# Mutating a nanobody against an HK97 gp10 family phage protein

The target was an HK97 gp10 family phage protein from Actinorugispora endophytica, or possibly one domain of it: MQEIGISLASASPDEWKKVHFQCDALVDTANVKFGVVRPGDSRDRTRPSMDVSKKMRELRNGMYSQGKGTWLTDHHIATRPGKYSIDYGTEPDFTIPPVAGSRKLDLQYFPRDDEHIPDWLRRKLQEEKNE

The starting binder was a nanobody: QVQLVETGGGSVQAGDSLTLSCAASERIGFNYIIGWYRQVPGKEREPVAALLLLLGLPNYADSVEGRFTISRDNAKNTMYLRMSSLKPEDTAVYYCAAKKPGPYSPDYLYWGQGTQVTVSS

Backbone model:
Amino acid sequence: MQEIGISLASASPDEWKKVHFQCDALVDTANVKFGVVRPGDSRDRTRPSMDVSKKMRELRNGMYSQGKGTWLTDHHIATRPGKYSIDYGTEPDFTIPPVAGSRKLDLQYFPRDDEHIPDWLRRKLQEEKNE
Amino acid sequence: QVQLVETGGGSVQAGDSLTLSCAASERIGFNYIIGWYRQVPGKEREPVAALLLLLGLPNYADSVEGRFTISRDNAKNTMYLRMSSLKPEDTAVYYCAAKKPGPYSPDYLYWGQGTQVTVSS
Repeated sequence: MQEIGISLASASPDEWKKVHFQCDALVDTANVKFGVVRPGDSRDRTRPSMDVSKKMRELRNGMYSQGKGTWLTDHHIATRPGKYSIDYGTEPDFTIPPVAGSRKLDLQYFPRDDEHIPDWLRRKLQEEKNE
Repeated sequence: QVQLVETGGGSVQAGDSLTLSCAASERIGFNYIIGWYRQVPGKEREPVAALLLLLGLPNYADSVEGRFTISRDNAKNTMYLRMSSLKPEDTAVYYCAAKKPGPYSPDYLYWGQGTQVTVSS
């Protein structure tokens, strides 16, 4: 079986200066942002490949750490020449808010000890409890 | 724990091509960065090429851009560095490397044993 990275649907290897990928996710939610900065500093947003959500779910499952959950935001940056960074975090930036119940469901699938529940998540869970 | 094994080094003449291989002991996930580094005796290892697996993007040091190609065989769990138009300055020990970033542990960098490339004038 072939493991394939996310394809740049409209970009060529020679036409990019910087590439940004960000996924903000819960177990049932994924918001993906993908942008390319080209030589000459023009910018565009490119549509990600169709199987990005599947890959993100697989990655979140594989990166689960008992009592610590899994990542909530994933940020990949490549900058020519030769520079890159990958960052995972727990401070997502959901463009479209997750539906009610998604946060509880994520903790059900990816449990966190109390000390590993991020403040934003704790606040949202409390708000849902109080209605 | 990923173990990496390089092969394909050797002695060649300037202008020749050579392909290095790096076999991994287990499947490399797409959250990894894989790449090649090189080291001349008495100097620090320097990056040569990297492949950001999630995005499928190769990225090269300026000194090798246009001459070297990093790639991955999806079926064989092996990555490659195709080196063309080799120069005496490319003489070094070449190492493959894999980096697995994580939210709860330091970035890990797995190294192969290295393979010598010698380019004669």

The site combined target strands, bearing W16, V19, F21, H76, Y84, I86 and Y88, with helical residues such as K55 and L59 and loops around K68 and G82. All three binder CDR loops touched this largely hydrophobic surface. Numbering is sequential along each chain and follows no antibody scheme. Every structure and every gain, loss or tie was computed rather than measured.

Mutant 1. P101→S changed a CDR3 proline that rested on target I86 and Y88. The interface was predicted to become stronger than in the starting design, making this the current lead. Serine kept both contacts, while binder L57, P58 and N59 gained backbone hydrogen bonds to target Y84, and some contacts with target P81 to K83 disappeared. Releasing proline's backbone constraint may have let the binder settle better against the strand.

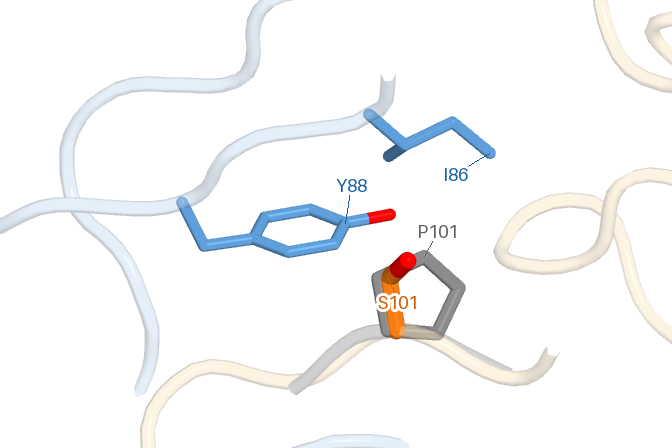
P101→S beside target I86 and Y88, with the old side chain gray, the new one orange and target residues blue. Throughout, dashed lines are the polar contacts of just the one model drawn; only those that persist from model to model count as bonds in the text.

Mutant 2. Y32→L replaced a CDR1 tyrosine that only grazed target I86. Predicted affinity fell sharply relative to the current lead, which was kept. Leucine also grazed that residue, but binder Y104 lost its hydrogen bond to the target K68 backbone. The ring may have supported the binder's own loops.

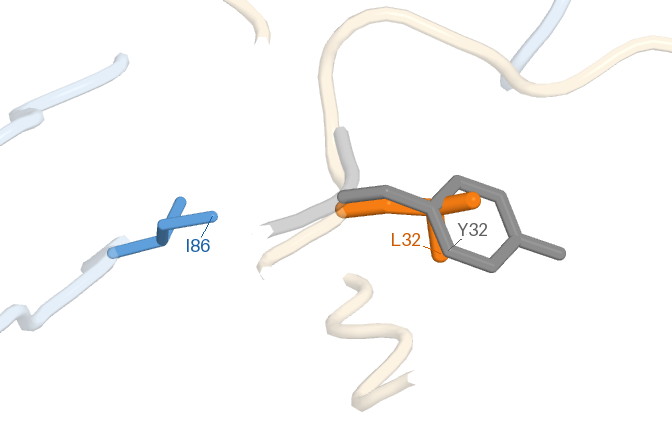
Y32→L beside target I86.

Mutant 3. L52→I and L57→Y both altered CDR2. L52 lay against target H76, Y84 and I86, while L57 touched target W16 and V19 and made a backbone hydrogen bond to Y84. Modelled binding moved in neither direction appreciably, and neither mutation was retained. I52 kept the same partners. Y57 added target L8, A9 and F34 and bonded to the L8 backbone, but binder positions 57 and 58 lost their bonds to target Y84. Gains and losses may have cancelled.

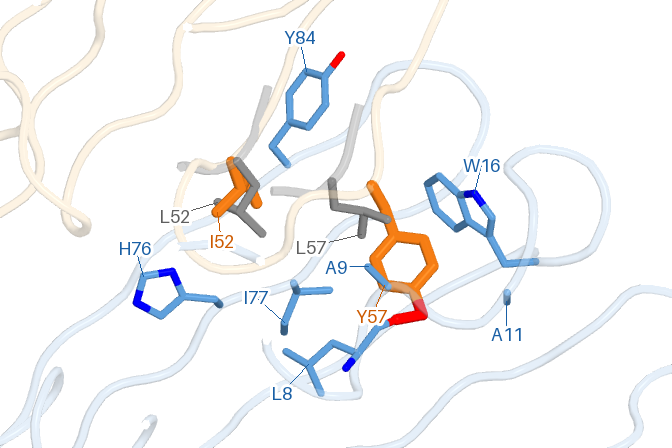
L52→I and L57→Y among target L8, A9, W16, H76 and Y84.

Mutant 4. F30→Y added a hydroxyl to a CDR1 ring touching target I4, K55 and L59. This mutant was expected to bind more avidly than the current lead, and replaced it. Y30 touched only target K55, and the binder lost A50's contact with target Y84 and E65's salt bridge to target R80. The contacts did not explain the gain, though a more polar ring might suit a place beside lysine.

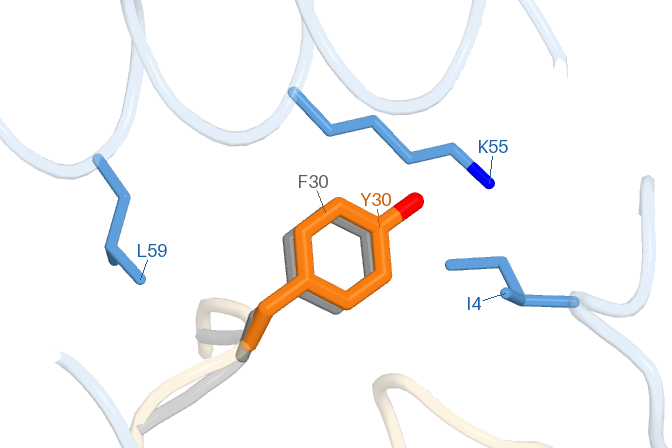
F30→Y beside target I4, K55 and L59.

Mutant 5. L52→F enlarged the CDR2 leucine lying on target Y84 and I86. Predicted binding worsened, so leucine stayed. Phenylalanine kept those partners and also reached target H76, I77, A78 and S85. More contact need not mean a better fit, and the rigid ring may have crowded the strands.

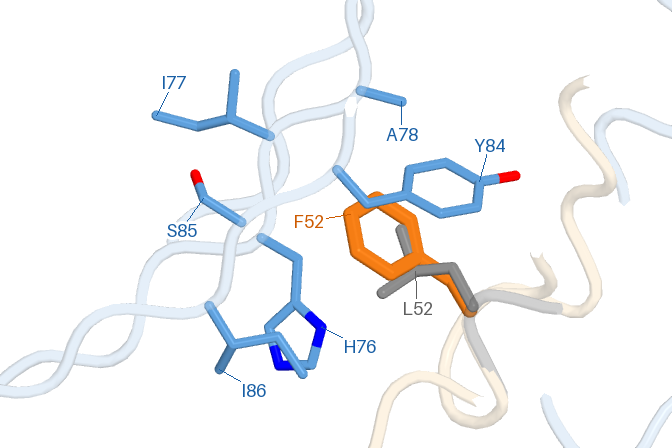
L52→F among target H76, I77, A78, Y84, S85 and I86.

Mutant 6. L52→S in CDR2 came with S101→L in CDR3. Both original residues touched target I86, and L52 also met target Y84. The modelled interface became much weaker, and the pair was dropped. L101 still touched target I86 but S52 did not, and binder N31 lost target L59 and Y88. Reduced hydrophobic cover was a plausible cause, though neither mutation was tested alone.

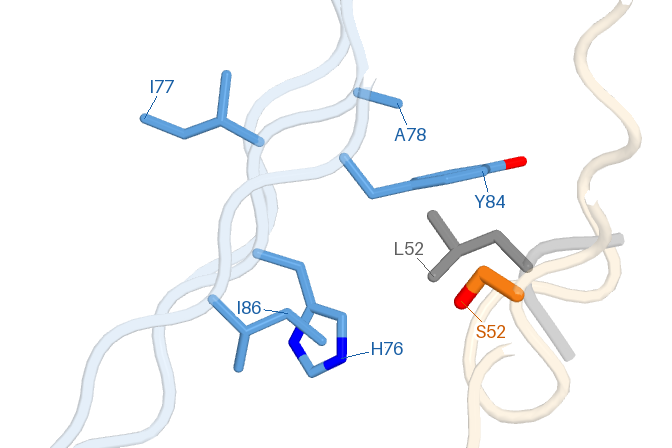
L52→S near target H76, Y84 and I86.

Mutant 7. L57→D introduced a charge where CDR2 touched target V19 and made a backbone bond to Y84. Computed affinity fell far below that of the current lead, which stood. Aspartate kept the bond but touched target L8 instead of V19. Stripping water from a carboxylate among such nonpolar neighbours was probably costly.

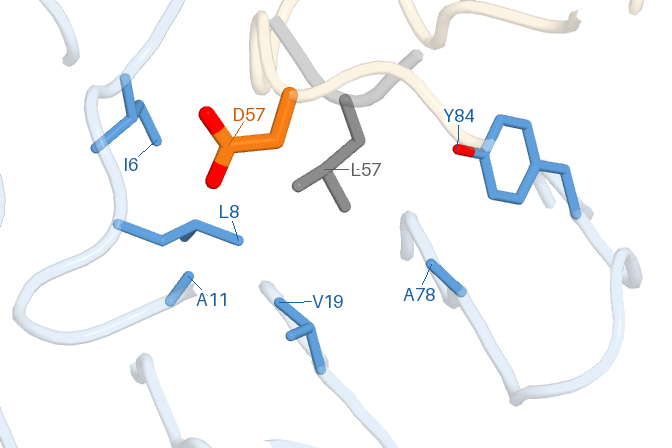
L57→D near target L8, V19 and Y84.

Mutant 8. Y32→I and I33→L changed adjacent CDR1 residues, the first skimming target I86 and the second resting on target Y84 and I86. The predicted direction for binding was steeply downward, and both were discarded. The mutant could not be placed reliably on the target, so its contacts offered no explanation. Like mutant 2, it lacked the ring at binder position 32.

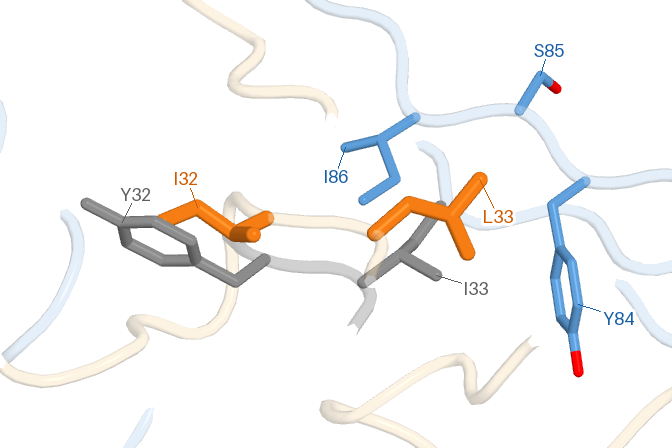
Y32→I and I33→L with target Y84, S85 and I86.

Mutant 9. I33→F put a ring at the CDR1 position touching target Y84 and I86. The mutant was expected to bind less avidly than the current lead and was set aside. F33 kept both partners, while binder A50 gained a backbone bond to target Y84 and binder P58 lost one. The extra bulk may have shifted CDR2 along the strand.

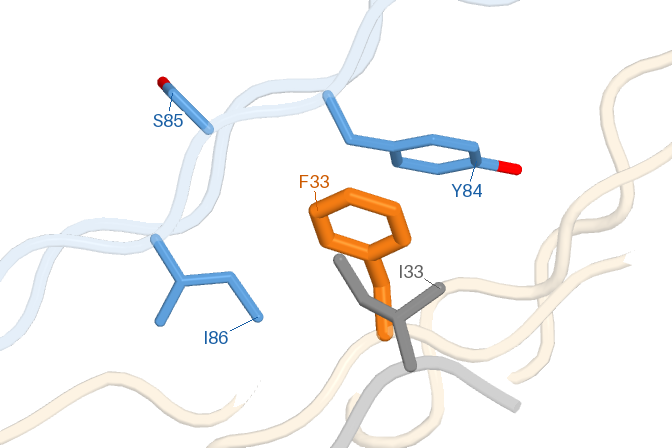
I33→F beside target Y84, S85 and I86.

Mutant 10. A50→S in CDR2 accompanied Y104→F in CDR3. A50 scarcely reached target Y84, while Y104 touched target S65 and K68 and hydrogen-bonded to the K68 backbone. Predicted binding improved, and both mutations entered the current lead. S50 settled against target Y84, and binder I33 gained target S85. F104 gave up the hydrogen bond but added target G69 and T70. Closer packing at either position could have been responsible.

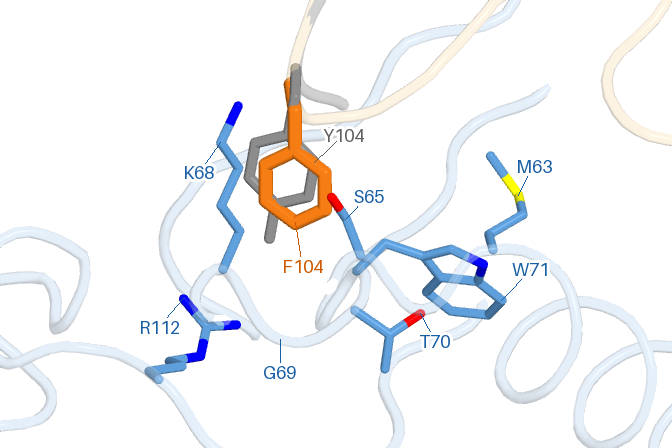
Y104→F beside target S65, K68, G69 and T70.

Mutant 11. L52→Y placed a polar aromatic group where CDR2 met target Y84 and I86. The interface was predicted to become much weaker, and the mutation was rejected. Tyrosine hydrogen-bonded to target H76 but left I86, and binder P58 and N59 lost their backbone bonds to target Y84. As with phenylalanine, the ring seemed too bulky, and the new bond apparently could not compensate.

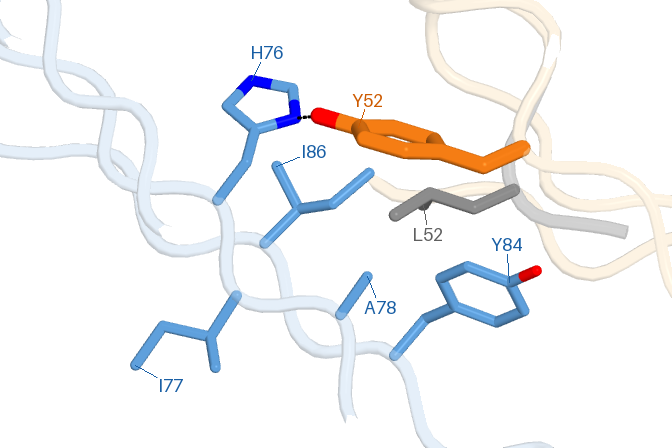
L52→Y near target H76, Y84 and I86.

Mutant 12. L51→V changed a CDR2 residue that brushed target Y84, and S101→D changed the CDR3 serine on target I86 and Y88. Predicted affinity dropped steeply, leaving the current lead in place. V51 remained peripheral, while D101 only skimmed target M63, I86 and Y88. Charge probably suited this hydrophobic patch poorly, although the valine could also have contributed.

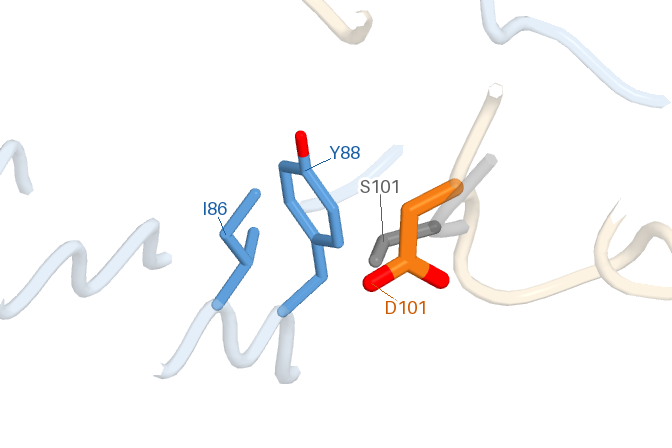
S101→D beside target I86 and Y88.

Mutant 13. L52→V shortened the CDR2 residue on target Y84 and I86, and P103→V replaced a CDR3 proline on target W71 and Y88. Modelled binding went sharply downward, and neither was kept. V52 lost target I86, V103 added target M63, and binder L57 and P58 lost their backbone bonds to target Y84. Shorter reach, a looser CDR3 or both may have been to blame.

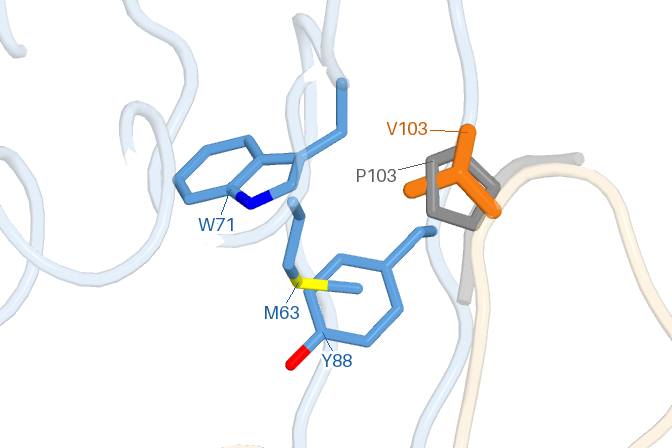
P103→V beside target M63, W71 and Y88.

Mutant 14. L52→Y and L57→F made two CDR2 leucines aromatic. The first touched target Y84 and I86; the second touched target W16 and V19 and made a backbone bond to Y84. The mutant was expected to bind far less avidly than the current lead and was dropped. No trustworthy bound arrangement emerged. Given mutant 11, the tyrosine alone might have accounted for the loss.

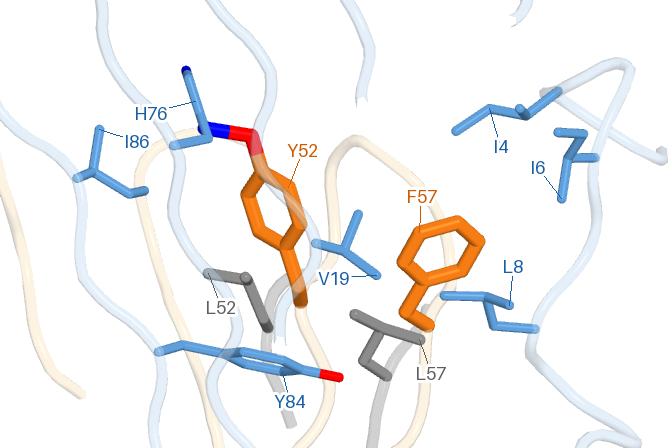
L52→Y and L57→F with target L8, V19, H76, Y84 and I86.

Mutant 15. L54→I moved the branch point of a CDR2 side chain nestled against target F21, M56 and H76. Computed binding worsened, so leucine remained. Isoleucine kept the same partners, and binder P103 gained target M63. These contacts did not explain the loss, though branching nearer the backbone may have fitted less comfortably.

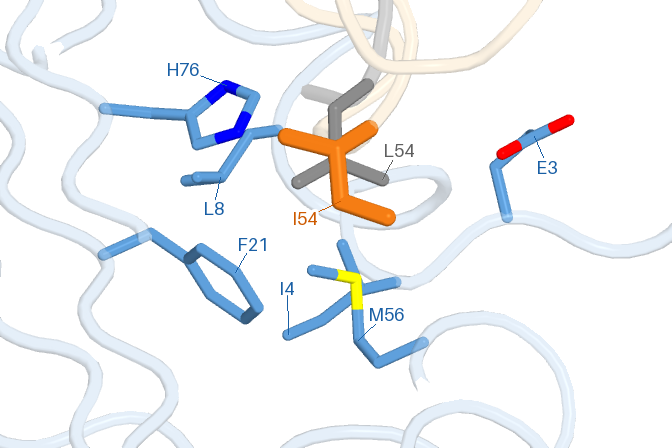
L54→I among target F21, M56 and H76.

Mutant 16. L51→F in CDR2 and K99→E in CDR3 altered residues that each only grazed target Y84. The predicted interface became much weaker, and neither was carried forward. F51 stayed marginal, and E99 made no consistent target contact. The contacts left the cause unclear; added bulk or reversed charge may have disturbed the binder itself.

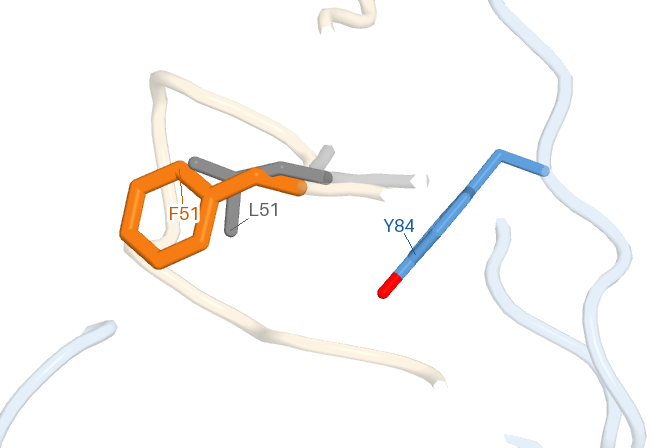
L51→F beside target Y84.

The best design overall was mutant 10, carrying F30→Y, A50→S, P101→S and Y104→F, and it was predicted to bind far better than the starting nanobody. Its sequence was: QVQLVETGGGSVQAGDSLTLSCAASERIGYNYIIGWYRQVPGKEREPVASLLLLLGLPNYADSVEGRFTISRDNAKNTMYLRMSSLKPEDTAVYYCAAKKSGPFSPDYLYWGQGTQVTVSS

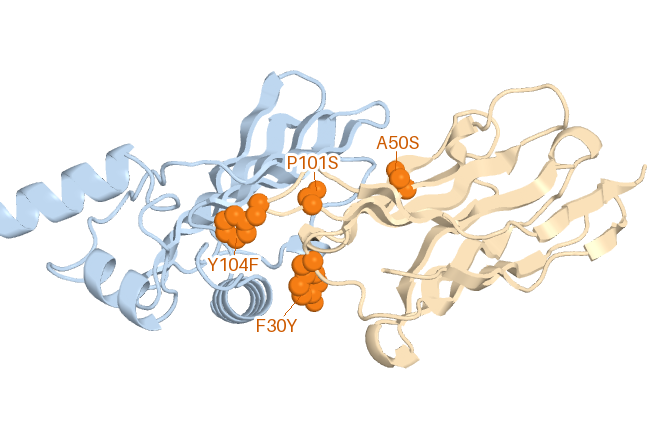
The final complex, with the target pale blue, the binder pale orange and side chains that differ from the start as orange spheres.

The predictions favored a binder that covered the target's hydrophobic strands with medium-sized aliphatic side chains: I33 and L52 on target Y84 and I86, L54 and L55 on target F21 and H76, and L57 on target W16 and V19. Backbone hydrogen bonds from binder positions 57 to 59 to target Y84 accompanied this packing. Around that core, they favored tyrosine at binder position 30 against target K55, a small neutral serine at 101 against target I86 and Y88, and, as a pair, S50 and F104. Binder I52 and Y57 were tolerated together.

The predictions argued against rings at binder positions 33 and 52, isoleucine at 54, negative charge at 57 and loss of the ring at 32, even though it hardly touched the target. With less certainty, because the mutations came in pairs, they also disfavored shrinking binder L52, placing leucine or aspartate at 101, and replacing L51, K99 or P103.